Interviewer: An arginine stands out on this helical stretch of the target, the flagellar protein FliJ from Sphingomonadales. The binder is a nanobody, numbered sequentially along its chain.

The target is: MSQIEQRGRIARVRRLQHGLAAATAAKASAHVQMLEGNDSRLGEMRRGMQANQGVTSGASLAGRGELAMRLEAARHSLTLTIQSARAASTLRERARLSARRDQESAEKLERSAARAARHQAETRRTARLRPRLRKSDGDAE

The starting binder is: QVQLVETGGGLVQPGGSLRLSCTASGFTVSTKDMTWYRQAPGKQRELVAVILPGADYTNYTDSVRGRFTISRDNTKNMVYLQMNSLKPEDTAVYYCNVGVSNSWGQGTQVTVSS

Predicted starting complex, target first:
Amino acid sequence: MSQIEQRGRIARVRRLQHGLAAATAAKASAHVQMLEGNDSRLGEMRRGMQANQGVTSGASLAGRGELAMRLEAARHSLTLTIQSARAASTLRERARLSARRDQESAEKLERSAARAARHQAETRRTARLRPRLRKSDGDAE
Amino acid sequence: QVQLVETGGGLVQPGGSLRLSCTASGFTVSTKDMTWYRQAPGKQRELVAVILPGADYTNYTDSVRGRFTISRDNTKNMVYLQMNSLKPEDTAVYYCNVGVSNSWGQGTQVTVSS
């Protein structure tokens, strides 16, 4: 297998790895945005409950107390989940950047191998033309 | 179905070390984001460390970075937290968890006191 073929295969693998890492990072980022939106929605619900506090009856007050407690528990659990999701999203973004760097390095080596192959082919072409000069010049083709 | 059992806590002096273990059942740790949380007396539970499946990417809360190391053993289906250079503010109940699960173990108490 030629050096060009080998470096081309490596570059294709690194490109696929970067594409997979980018998709995974995008999914992780979208997940964080969804969780943060849910938290904002729960915050709006809590503020709405506080604003209506003075218009309720005694029987309705007991039900509102239970709902407020469940809402607060839901927000607390969501806060822990957001912390985890953000930490994981940061790691996946680091993995994406690392895969992109590996892709760029592999593509640079591929381009360098292609340039060397063109230069070598031109040198061989020129060497075939040189034998029109006699061997006494130290060159024979 | 999902169960998480934390062990390895104890009483240590400042500067000491502990290694916490998390035994998982009902799922495979190698395919999941695994986390450690802690809850100090009178405080909310907070994230300590996370490890991604596969490539051993890890992240830590700032207060433990450089002192704690999260790791996993896929053959034993376990997750670890190596805690070095322990400080009194590390005193807490430590919990492991899987991704976004609401399934919590009992945790393991870590107490750092002179």

What meets that arginine?

Designer: Binder Asp33 forms a salt bridge with it, target Arg92, while CDR2, CDR3 and framework residues cover the helix from His76 to Ala95. All structures and outcomes here are inferred from computed predictions, not measured. Each candidate is compared with the parent, the best design so far.

Interviewer: Does D33P+G54P help or hurt?

Designer: It hurts badly in the prediction. No reliable pose emerges. Proline at CDR1 position 33 cannot pair with target Arg92, and replacing Gly54, which has no steady contact, may strain CDR2. Either could be responsible.

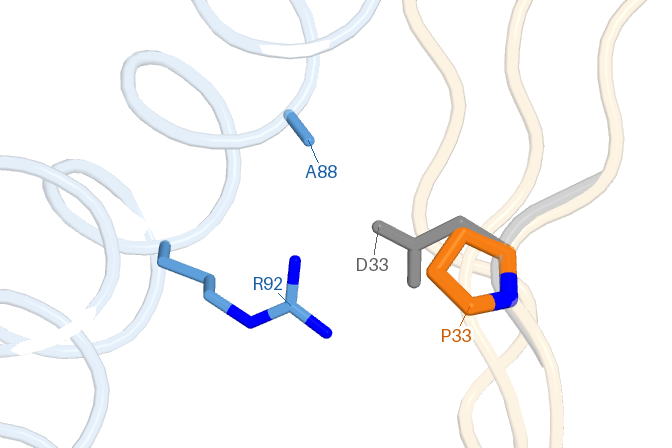
D33P laid onto the parent's pose near target Ala88 and Arg92, with the old side chain gray, the new one orange and target residues blue. Only one of the repeated predictions is pictured each time, with dashes for its possible hydrogen bonds; the text follows the consensus of the predictions, so the two can differ.

Interviewer: Can Y57F be regarded as beneficial?

Designer: No, it is predicted to be very detrimental. Tyr57 in CDR2 rests against target Leu91 and Ala95; with phenylalanine, the placement becomes uncertain. Only a hydroxyl is removed, and those packing contacts don't explain why it matters.

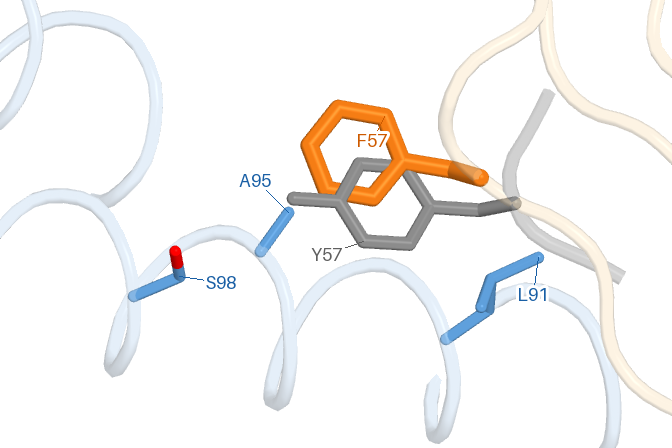
Y57F beside target Leu91, Ala95 and Ser98.

Interviewer: Is D33Y expected to increase affinity?

Designer: No, a large decrease is expected. A bulky, neutral ring replaces the carboxylate facing target Arg92, and no dependable pose remains. This replacement comes alone, so Asp33 itself matters, probably through its charge and compact size.

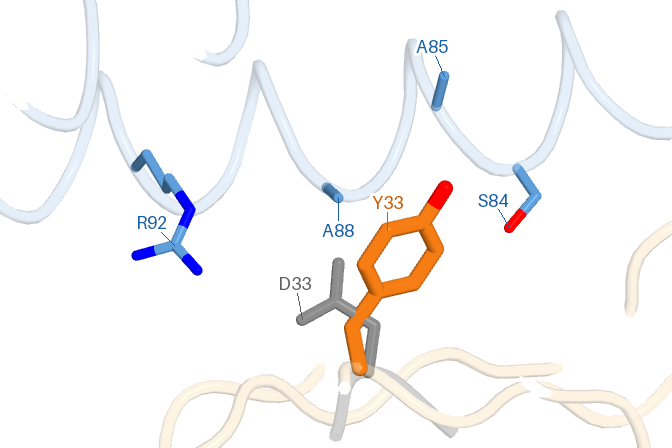
D33Y among target Ser84, Ala85, Ala88 and Arg92.

Interviewer: Does P53N compromise recognition?

Designer: Yes, predicted recognition is severely compromised. Binder Pro53 only grazes target Arg92, yet the asparagine variant has no convincing pose. Proline's rigidity may hold CDR2 in shape for its neighbours.

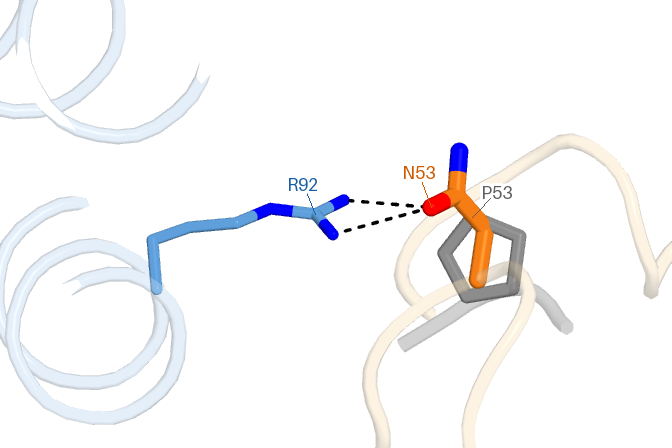
P53N near target Arg92.

Interviewer: Does V100T+N102Y push affinity up or down?

Designer: Neither direction, the model suggests, and the parent stays. In CDR3, Val100 packs against target Thr81 and Asn102 hydrogen-bonds to Ser77. Thr100 makes no steady contact, and Tyr102 merely brushes Ser77. That edge of the interface seems fairly tolerant.

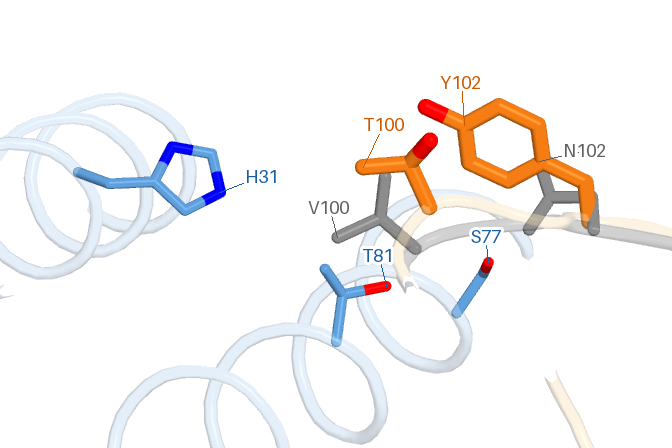
V100T+N102Y with target His31, Ser77 and Thr81.

Interviewer: Is the L52A+Y57R variant worse at binding than the parent?

Designer: Yes, far worse as modelled, with no settled pose. Binder Leu52 covers target Ala88, Leu91 and Arg92, while Tyr57 covers Leu91 and Ala95. Alanine removes nonpolar bulk and arginine brings positive charge to an arginine-rich helix. Both plausibly cost something.

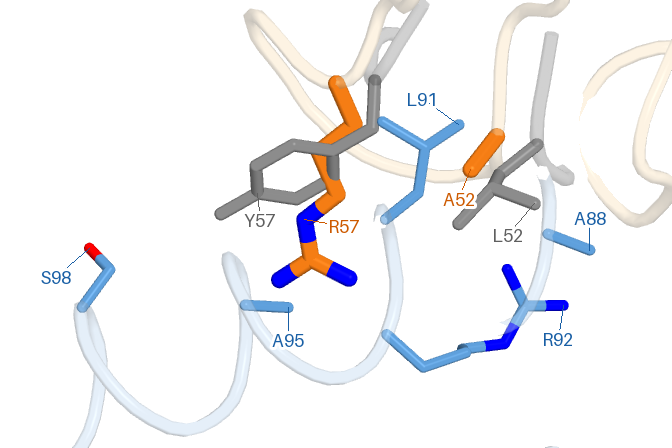
L52A+Y57R facing target Ala88, Leu91, Arg92, Ala95 and Ser98.

Interviewer: Will T58Y help or hurt?

Designer: It is predicted to hurt greatly. Thr58 in CDR2 has only glancing contact with target Leu91 and Arg94, but tyrosine leaves the pose unresolved. Perhaps the ring disturbs the strand carrying Tyr57; the contacts alone don't say.

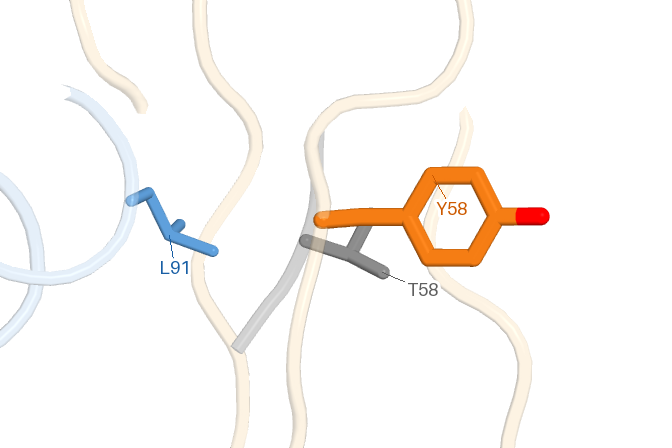
T58Y near target Leu91.

Interviewer: Is V50M+N102D beneficial for engaging the target?

Designer: No, the computed effect is strongly detrimental, and no trustworthy pose appears. Binder Val50 sits against the small target Ala87, where methionine may be too long. Aspartate adds charge where Asn102 bonded to target Ser77. Their effects can't be separated.

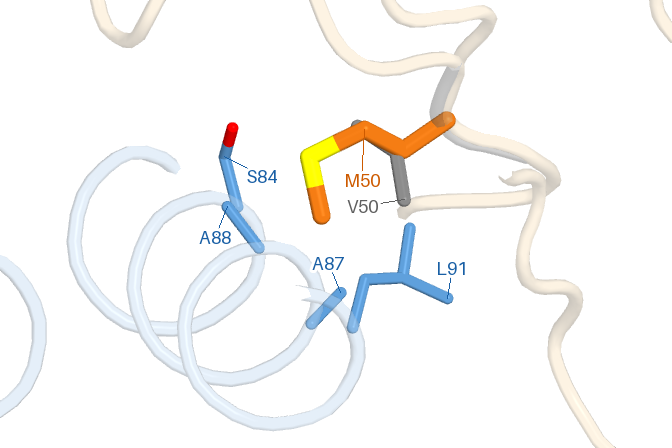
V50M laid onto the parent's pose by target Ser84, Ala87, Ala88 and Leu91.

Interviewer: Should we expect higher affinity from D56S+N102Q?

Designer: Yes, an increase is expected, and this becomes the parent. Asn102 hydrogen-bonds to target Ser77; the longer Gln102 reaches both Ser77 and Thr81. CDR2 position 56 has no steady contact before or after. The added bond is a plausible cause, but the serine may contribute.

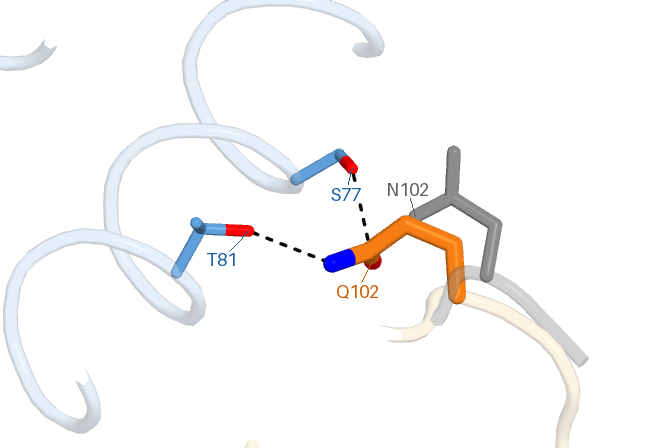
N102Q with target Ser77 and Thr81.

Interviewer: Does Y57V+N59M compromise recognition?

Designer: Yes, heavily, according to the prediction. In this parent, Tyr57 spans target Leu91, Arg94 and Ala95, and Asn59 also leans on Leu91. The variant finds no clear pose. Valine probably cannot cover what tyrosine does, though methionine may add crowding.

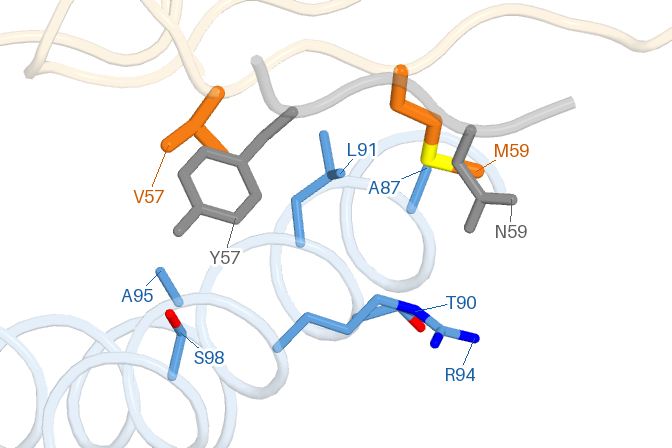
Y57V+N59M opposite target Ala87, Thr90, Leu91, Arg94, Ala95 and Ser98.

Interviewer: I'd welcome your opinion on whether D33F moves affinity up or down.

Designer: Down, steeply, in the model. Phenylalanine cannot keep the salt bridge to target Arg92, and the pose becomes unreliable. As with tyrosine, an aromatic ring seems a poor substitute for the charge pair.

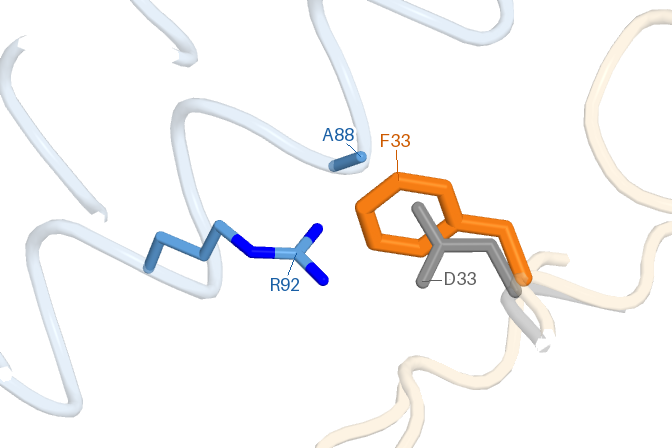
D33F laid onto the parent's pose near target Ala88 and Arg92.

Interviewer: Does the S30D+S101T variant bind worse than the parent?

Designer: No, it's predicted to bind better, so both replacements carry forward. Neither position 30 in CDR1 nor 101 in CDR3 touches the target steadily, before or after, so contacts don't explain the gain. Added negative charge near a basic target, or a steadier loop, is only a guess.

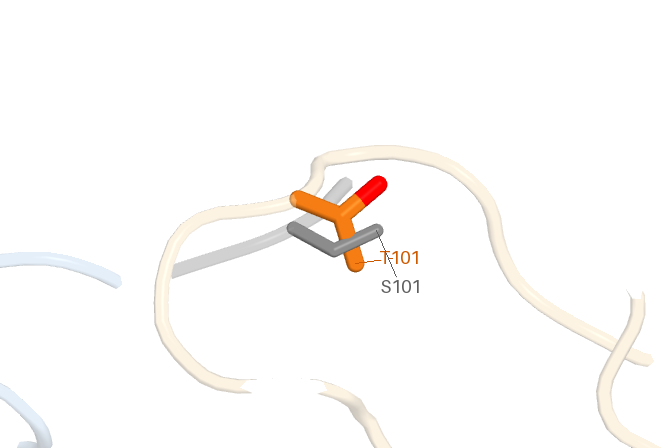
S101T, with no target residue close enough to be drawn.

Interviewer: And D33G+G99A, help or hurt?

Designer: The model says it hurts a great deal, leaving no credible pose. Glycine removes the side chain paired with target Arg92, while alanine adds a methyl where CDR3's Gly99 skims target Ser84. The lost salt bridge fits the other position 33 results, though Ala99 could share responsibility.

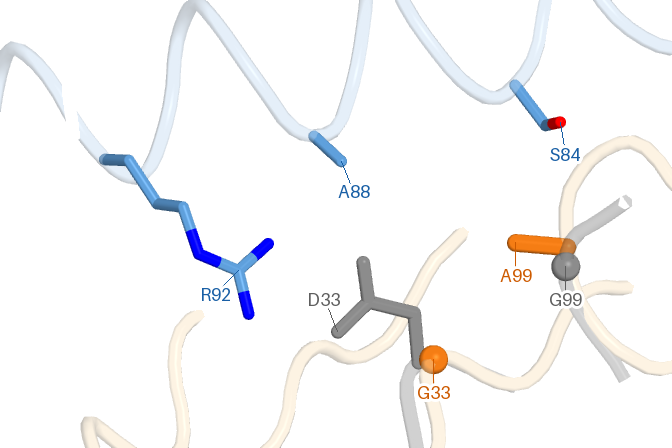
D33G+G99A laid onto the parent's pose by target Ser84, Ala88 and Arg92.

Interviewer: Would you call P53G+Q102P beneficial?

Designer: No, it is predicted to be highly detrimental. Gly53 gains a backbone hydrogen bond to target Arg92, which Pro53 only grazed, but Pro102 gives up glutamine's bond to Ser77. Binder Leu47 also loses its backbone bond to Gln83, and Tyr57 its contact with Arg94. Changing flexibility in two loops may shift the whole fit.

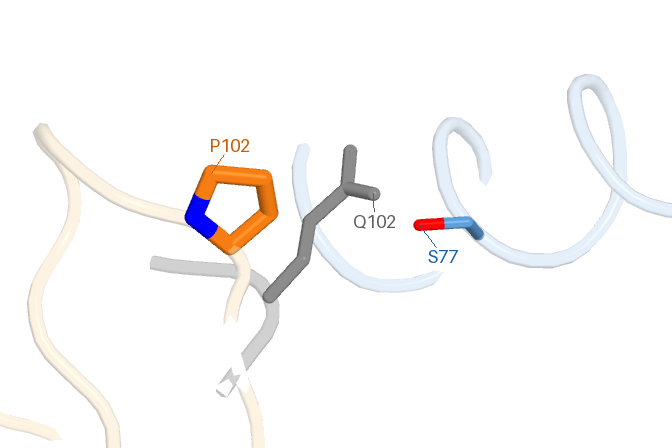
Q102P near target Ser77.

Interviewer: Is N59S expected to raise affinity?

Designer: Yes, an increase is expected, and the replacement is kept. CDR2 position 59 lies against target Leu91 both before and after. The smaller serine may fit more comfortably, but no new contact there accounts for the gain.

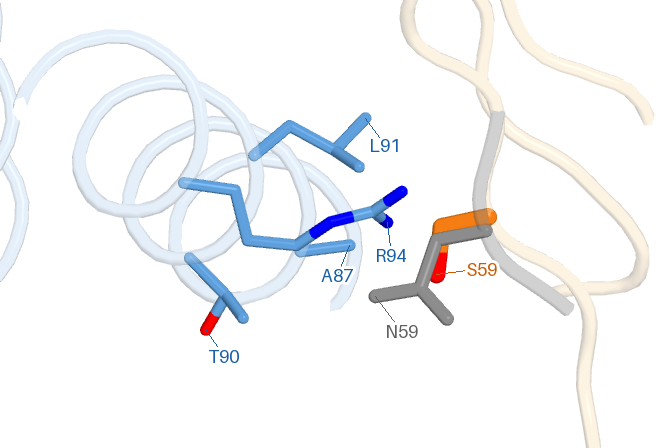
N59S beside target Ala87, Thr90, Leu91 and Arg94.

Interviewer: Which design is best overall?

Designer: The one carrying S30D+D56S+N59S+S101T+N102Q, predicted to be far better than the start, with a confidently modelled interface.

Its sequence is: QVQLVETGGGLVQPGGSLRLSCTASGFTVDTKDMTWYRQAPGKQRELVAVILPGASYTSYTDSVRGRFTISRDNTKNMVYLQMNSLKPEDTAVYYCNVGVTQSWGQGTQVTVSS

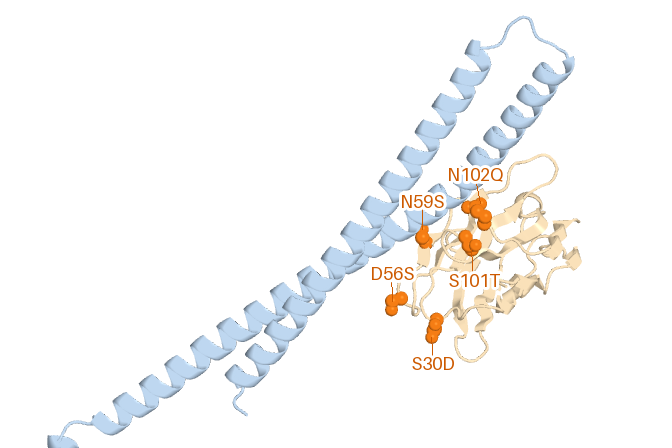
The whole final complex, with the target pale blue, the binder pale orange and side chains that differ from the start as orange spheres.

Interviewer: What does this target want from a binder?

Designer: The predictions favor aspartate at binder position 33, paired with target Arg92, and close packing around target Ala87 to Ala95 from Val50, Leu52, Tyr57 and a small Ser59. In CDR3, Val100 meets target Thr81, and Gln102 offers a neutral amide to Ser77 and Thr81, though that edge tolerates some change. Framework Tyr37, Arg45 and Trp104 surround target Leu80, Leu47 holds Gln83 and Ser84, and Gln44 meets His76; no candidate varies these.

The predictions argue against removing the acid at 33, replacing Pro53, putting a large ring at 58 or altering Tyr57, even to phenylalanine. The gains come from modest polar replacements that leave those anchors intact.